# Substitutions in a minibinder against a Chloroflexota ester cyclase

The target was an ester cyclase from Chloroflexota: MSAENKAIVQRLVETVQNGHYLDRLEEFFDSHFINHLEPSDLSSDINAVDRARIVFKQLFTAFPDLHVTIQQQVAEGDKVVTHKTFHGTHQGEFMGIAPTGRPIEFTVIDILRLDQGKIVEHWAVQDRLALMQQLGLLPTPDRP

The starting minibinder: SAYSDRELYKEALDLLKRAENGEKLSPEERLLMIQAVNKFLFAFGERREFSKGAMKVLYKYFQ

Modelled complex:
């Protein structure tokens, strides 16, 4: 049942996303996992796990205190859906922008498919607009 | 209508080059740039370099 898969995903969040242990990604991900968040025309000599490691390294550089809170989690069959919030402080360079000291908080919802205890497929939506607004790259909507 | 990723990138890259040459982007052109940065924020290669340049241009508009 899905309880073991939920526990695996919770350990991924604790170990990699909150503990920042990027060398442990292979404990959770199949080396050929499919990441649907990536563009359909992606062409890369870098394997899927190493691509994920690069993205997390960029995030941890910009937000050394990056922390993920699980808001909700549901599972059915071989899939786990996780609703989570990323928190951090802009203390390092992010995409060419010098640290601003601003707090960030944005929502991610992802779906992970597991096979024999390993992640083999990933889907996600991320609130990137909120992230950019919080960093001062876009305006925050005015309110009457 | 939505652009494909390739078409969006090509058009936004042209806007970035024009902005870097001192041209002021229209409100519609700024929205296209924002859409492209949102799409390519964590991309690799040339699209990552585009995103870095585009973010600098947008940053100037909203300071």
């Amino acid at each position: 049942m899905s309880a073991e898969n939920k526990a695996i995903v919770q350990r991924l969040v604790e170990t990699v996303q909150n503990g920042h242990y990027l060398d442990r990604l292979e404990e959770f991900f199949d080396s050929h996992f499919i990441n649907h968040l990536e563009p359909s025309d992606l062409s890369s000599d870098i394997n899927a796990v190493d691509r994920a490691r690069i993205v997390f390294k960029q995030l941890f550089t910009a937000f050394p205190d990056l922390h993920v809170t699980i808001q909700q989690q549901v599972a059915e069959g071989d899939k786990v859906v996780t609703h989570k919030t990323f928190h951090g402080t802009h203390q390092g360079e992010f995409m060419g922008i010098a640290p601003t000291g601003r707090p960030i908080e944005f929502t991610v919802i992802d779906i992970l498919r597991l096979d024999q205890g390993k992640i083999v497929e990933h889907w996600a939506v991320q609130d990137r607009l909120a992230l950019m607004q919080q960093l001062g790259l876009l305006p925050t909507p005015d309110r009457p | 209508s939505a652009y494909s990723d390739r078409e969006l990138y090509k058009e936004a890259l042209d806007l970035l080059k024009r902005a870097e040459n001192g041209e002021k982007l229209s409100p519609e052109e700024r929205l296209l740039m924002i859409q492209a940065v949102n799409k390519f924020l964590f991309a690799f290669g040339e699209r990552r370099e585009f995103s870095k340049g585009a973010m600098k241009v947008l940053y100037k508009y909203f300071q």

None of these binders was made or tested; all structures and binding effects were predicted.

1. R48→K, in the binder's third helix, made no real difference to predicted binding. The arginine had rested against the target's M95, whereas the lysine only grazed M95 and Q58. Both side chains are long and positively charged, which may explain why they were interchangeable. The starting design remained the current lead.

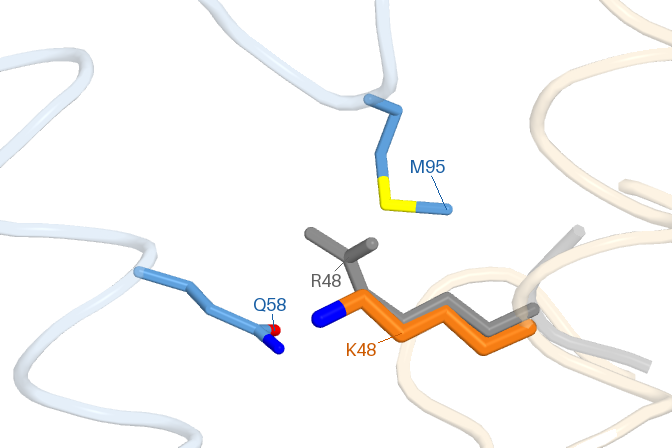
R48→K beside the target's Q58 and M95, with the old side chain in gray, the new one in orange and target residues in blue. Here and below, any dashes link polar atoms that lie close in one sampled model; the text follows the consensus of the predictions, so the two can differ.

2. R47→M, also in the third helix, gave about as good a predicted binder as the current lead and was not kept. A salt bridge to the target's D41 gave way to nonpolar contact with its neighbor L42. Either the new packing made up for the lost charge pair, or that pair had contributed little.

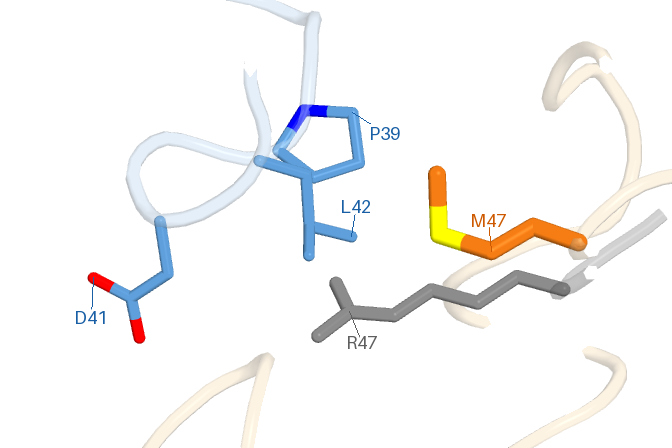
R47→M near the target's P39, D41 and L42.

3. D5→N in the first helix, N38→A in the second and F44→I in the loop after it together made a far poorer predicted binder. In the current lead, D5 sat near the target's similarly charged D41, N38 contacted its R128 and M132, and F44 lay against its R51 and I54. The variant could not be placed reliably on the target, so its contacts offered no explanation, and no single substitution could be blamed.

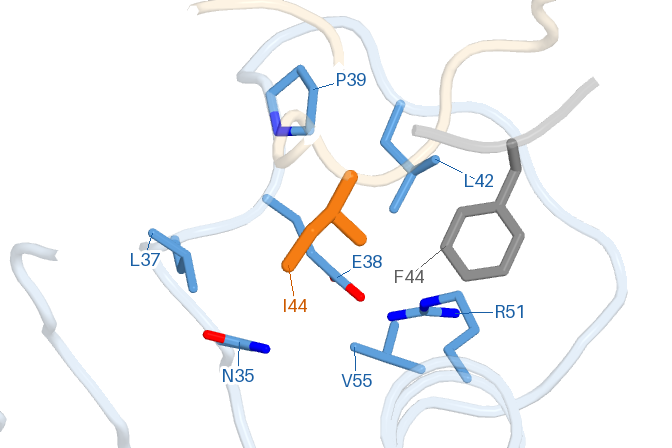
F44→I, with the variant laid onto the earlier design's pose, near the target's L37, P39, L42, R51 and V55.

4. F62→N, near the end of the third helix, produced a far better predicted binder. The phenylalanine had leaned on the target's L138 and P139. The asparagine lay along the whole stretch from G136 to P139 and hydrogen-bonded to the backbone of G136 and L138. Even a loop of nonpolar residues has polar backbone groups, and the gain probably came from an amide pairing with them as a phenyl ring cannot. This variant became the current lead.

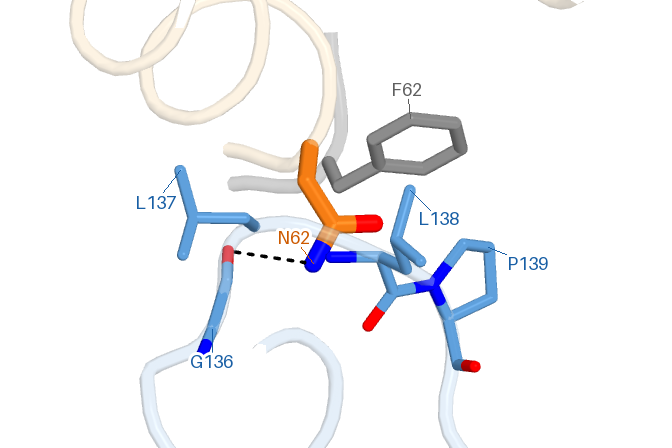
F62→N alongside the target's G136, L137, L138 and P139.

5. With N38→A alone, in the second helix, the design was a poorer predicted binder. The hydrogen bond to the target's R128 survived, since it came from the binder's backbone. Farther away, however, the binder's N62 traded its bonds to the target's G136 and L138 for one to the backbone of L137. The cost may therefore have been indirect, through a shift in how the binder sat.

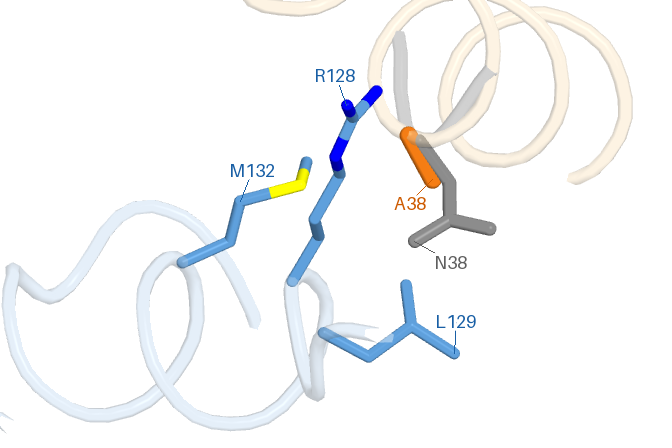
N38→A near the target's R128, L129 and M132.

6. L58→A, in the third helix, gave a far poorer predicted binder. Leucine and alanine alike only brushed the target's L137, so direct contacts did not explain the loss. One possibility is that the leucine supported the binder's own packing, holding the helix in position for its neighbors to meet the target.

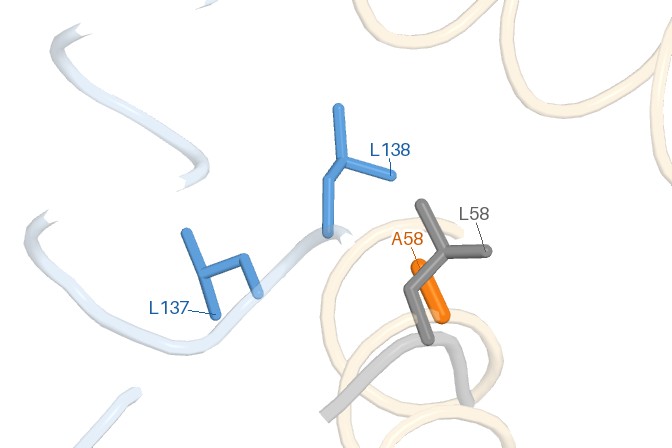
L58→A beside the target's L137 and L138.

7. The loop substitution F44→K also resulted in a far poorer predicted binder. The phenylalanine had lain against R51 and I54 on a target helix. The binder now adopted a different pose, with the lysine touching the target's S43 and S44 and forming a salt bridge with D45. A positive charge may have been unwelcome next to R51 and the nonpolar I54, and the new salt bridge evidently did not compensate for the rearrangement.

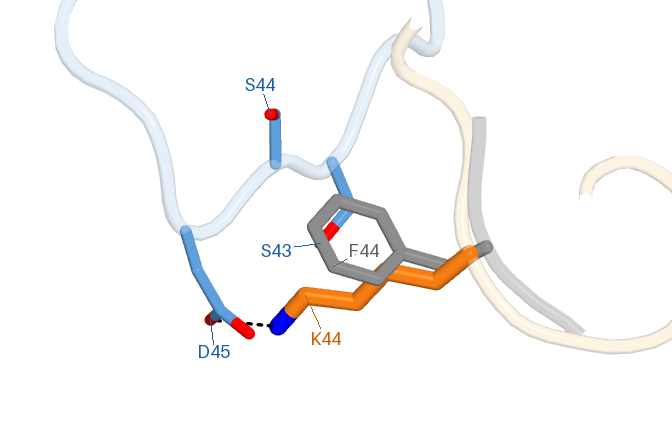
F44→K, with the old binder laid onto the new pose, near the target's S43, S44 and D45.

8. Combining F44→D in the loop with Y59→W and N62→H in the third helix made a far poorer predicted binder. The aspartate found no lasting partner on the target. The tryptophan kept the tyrosine's contacts with the target's I97 and G136 and added T100 and L137, while the histidine bonded to the backbone of L137 instead of G136 and L138. The charge at position 44 and the altered bonding at 62 were both plausible causes, but neither was isolated.

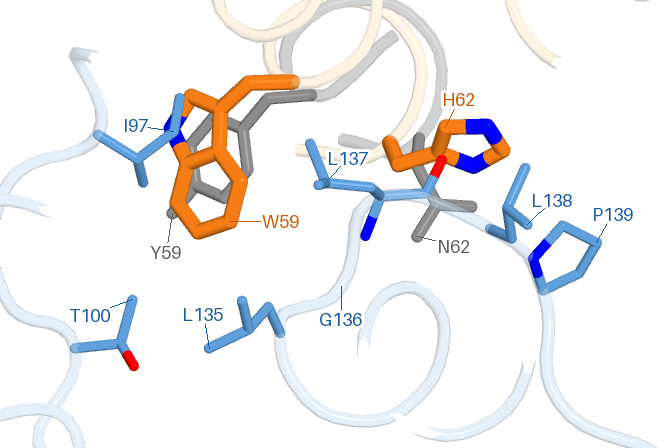
N62→H and Y59→W near the target's I97, T100 and L135 through P139.

9. A variant carrying N38→E, F44→I and Y59→K was a far poorer predicted binder. In the current lead, these second-helix, loop and third-helix positions had met the target at R128, at R51 and I54, and at I97 and G136, respectively. No dependable arrangement of the new complex emerged, leaving it unclear whether the added charges or the branched isoleucine did the harm.

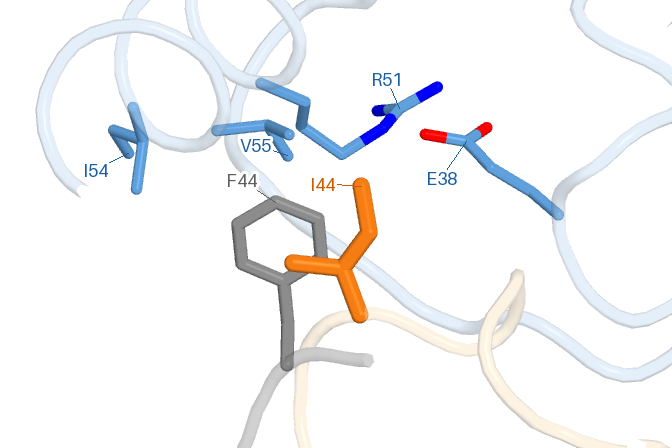
F44→I, with the variant laid onto the earlier design's pose, near the target's E38, R51, I54 and V55.

10. N38→L in the second helix, with S51→F and M55→W in the third, likewise gave a far poorer predicted binder. The binder's M55 had nestled among the target's F94, M95, I97 and L137, while S51 had skimmed M95 and N38 had bonded to R128. Two bulky rings might have overcrowded that nonpolar patch, but the variant's placement was too uncertain to tell.

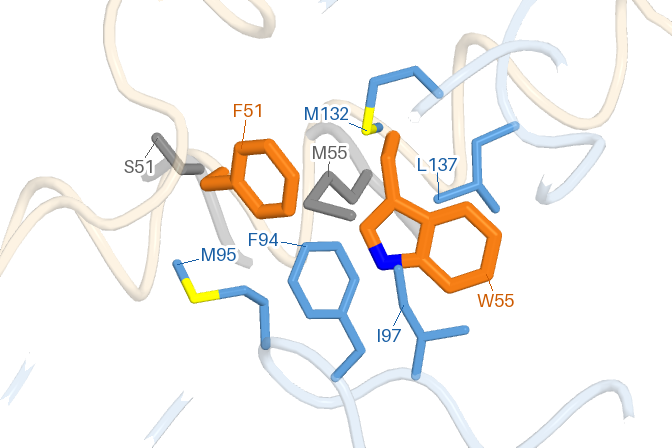
M55→W and S51→F near the target's F94, M95, I97 and L137.

11. K39→R and L41→I in the second helix, together with R47→Y in the third, yielded a better predicted binder. The lysine had hardly reached the target's R128; the arginine bonded to it through its own backbone, despite their like charges, and also hydrogen-bonded to the backbone of the target's L37. The isoleucine preserved the leucine's packing on the target's F94 and R128. The tyrosine replaced the salt bridge to the target's D41 with a hydrogen bond and lay against P39 and D41. Nearby, the binder's F42 gained contact with the target's L131, and A43 with P39. A closer fit along the target's L37 to D41 loop probably helped, though no substitution could be credited alone. All three joined N62 in the current lead.

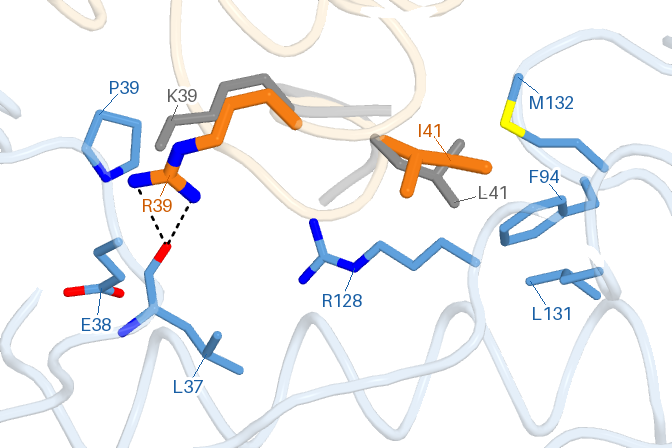
L41→I and K39→R near the target's L37, P39, F94 and R128.

12. A43→V, in the binder's loop, left the design a poorer predicted binder. Both side chains touched the target's P39, but with valine present, the binder's D5 lost its hydrogen bond to the backbone of the target's S40, and Y47 shifted its packing from the target's D41 to L42. The extra bulk seemed to disturb the fit around this target loop.

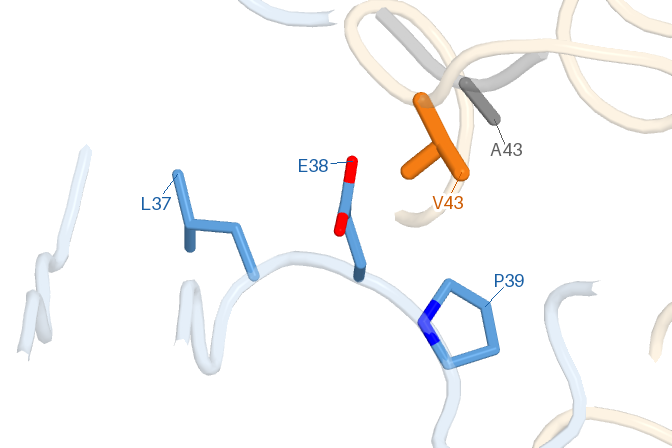
A43→V beside the target's L37, E38 and P39.

13. N62→Y, at the end of the third helix, made a poorer predicted binder. The tyrosine still covered the target's L137, L138 and P139, but the hydrogen bonds to the backbone of G136 and L138 disappeared. As with the original phenylalanine, a ring apparently could not match a short amide here, even when it carried a hydroxyl.

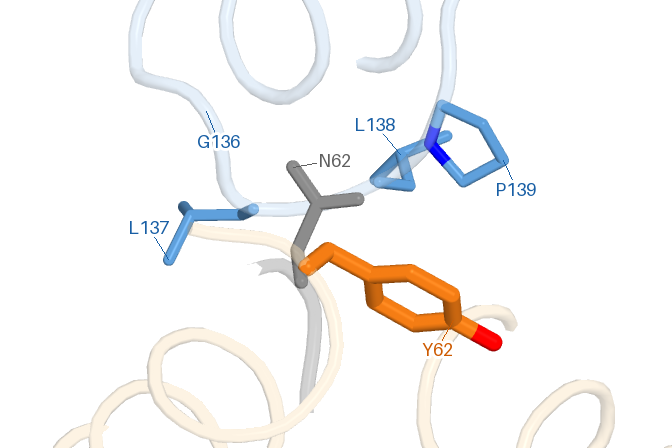
N62→Y alongside the target's G136 through P139.

14. N38→K in the second helix, plus M55→F and N62→Y in the third, also gave a poorer predicted binder. The lysine kept the backbone bond to the target's R128 and added packing against R128, L129 and M132. The phenylalanine met the same nonpolar residues as the methionine, and the tyrosine again lacked the asparagine's hydrogen bonds. Since N62→Y had been unfavorable alone, it could account for the result; the other two substitutions did not rescue it.

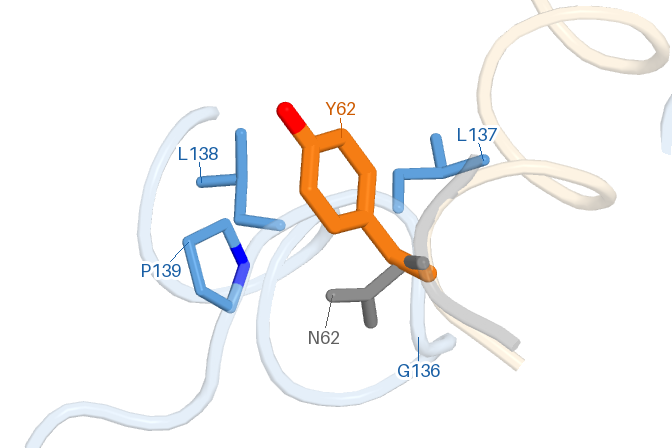
N62→Y in the combined variant, near the target's G136, L137, L138 and P139.

15. F44→G, in the loop, left predicted binding about unchanged, and the current lead stayed. Removing the ring gave up packing against the target's R51, I54 and V55, leaving only a glancing contact with L42. New packing elsewhere, including the binder's N38 on the target's M132 and L58 on L137, may have compensated. The ring was dispensable in this design, which suggested that the earlier F44→K had suffered more from adding lysine than from losing phenylalanine.

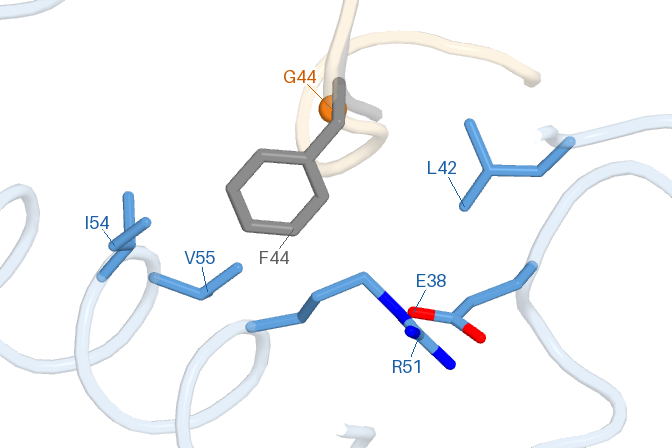
F44→G near the target's L42, R51, I54 and V55.

16. Three adjacent substitutions in the second helix, R39→G, F40→K and I41→V, produced a far poorer predicted binder. The glycine lost the hydrogen bonds to the target's L37 and R128, and the shorter valine no longer reached F94 and scarcely met R128. The lysine still touched the target's P39, as the phenylalanine had, but the binder's D5 let go of P39 and S40. Lost contacts and glycine's tendency to destabilize helices could both have contributed.

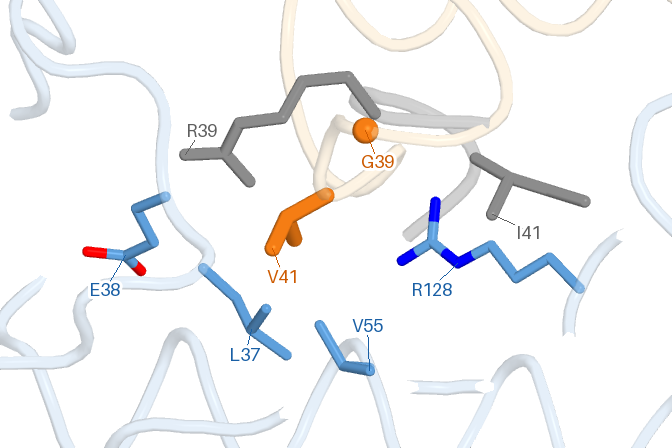
I41→V and R39→G, with the old binder laid onto the new pose, near the target's L37, E38, V55 and R128.

17. With F42→V in the loop, the design was a far poorer predicted binder. The phenylalanine had sat among the target's L59, F94, R128 and L131, whereas the valine made only faint contact with V55, Q126 and R128. Both side chains are hydrophobic, so the loss pointed to size and shape: valine was probably too short to fill this site.

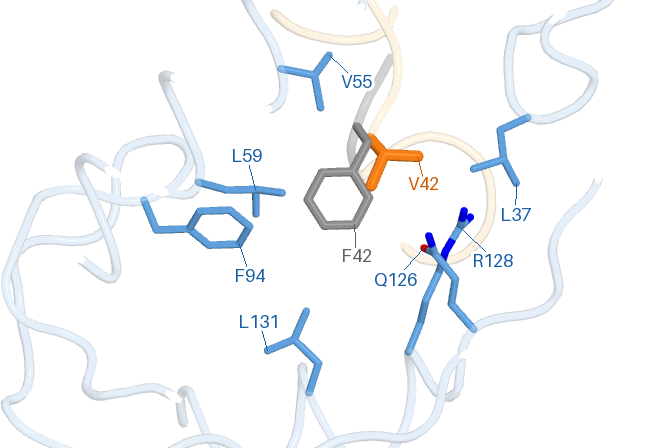
F42→V among the target's V55, L59, F94, Q126, R128 and L131.

18. R30→I and V37→F in the second helix, with L58→F in the third, made a far poorer predicted binder. Position 30 had no persistent target contact before or after. Both new rings pressed on the target's M132 and L137, where the valine had met only M132 and the leucine had grazed both. Meanwhile, the binder's R39 lost its bond to the target's R128, and F42 lost contact with L131. The added bulk may have pried neighboring contacts apart, though the substitutions were not tried separately.

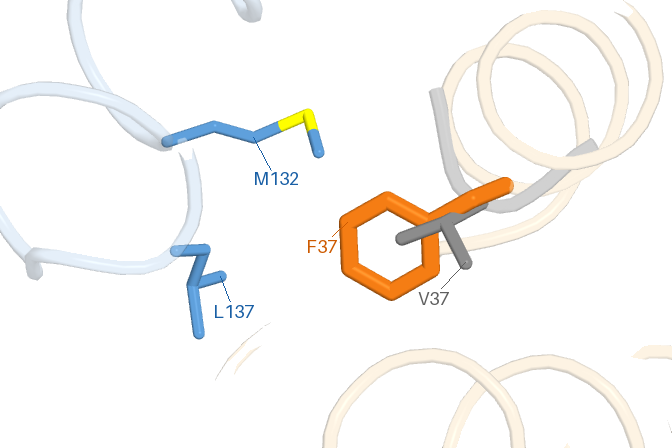
V37→F beside the target's M132 and L137.

The best design overall was variant 11, a far better predicted binder than the start, with a confidently modelled interface. It carried K39→R, L41→I, R47→Y and F62→N: SAYSDRELYKEALDLLKRAENGEKLSPEERLLMIQAVNRFIFAFGEYREFSKGAMKVLYKYNQ

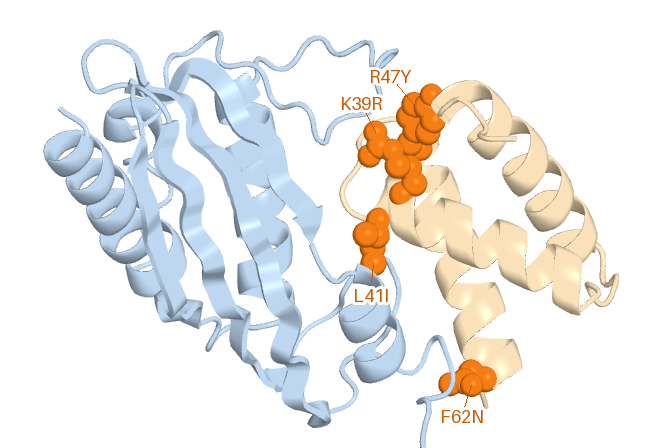
The whole final complex, with the target in pale blue, the binder in pale orange and side chains that differ from the start as orange spheres.

Against this target, the predictions favored a nonpolar center flanked by hydrogen bonds to loop backbones. The clearest preferences were a large hydrophobic ring at binder position 42, reaching the target's L59, F94, R128 and L131, and asparagine at 62, pairing with the backbone of the target's G136 and L138. The binder's R39, I41 and Y47 were favored as a group, supplying hydrogen bonds to the target's L37 to D41 loop and packing against F94 and R128. The binder's M55 and Y59 covered the nonpolar patch around the target's I97 and L137, though neither was varied alone. Asparagine at 38 and leucine at 58 were both preferred to alanine, despite little direct side-chain contact.

The predictions argued against shrinking binder positions 42 or 58, enlarging A43, putting a ring at 62 or placing lysine at 44. They tolerated lysine at 48, methionine at 47 and glycine at 44. Added bulk often brought new contacts without improving predicted binding, especially when existing hydrogen bonds were lost along the way.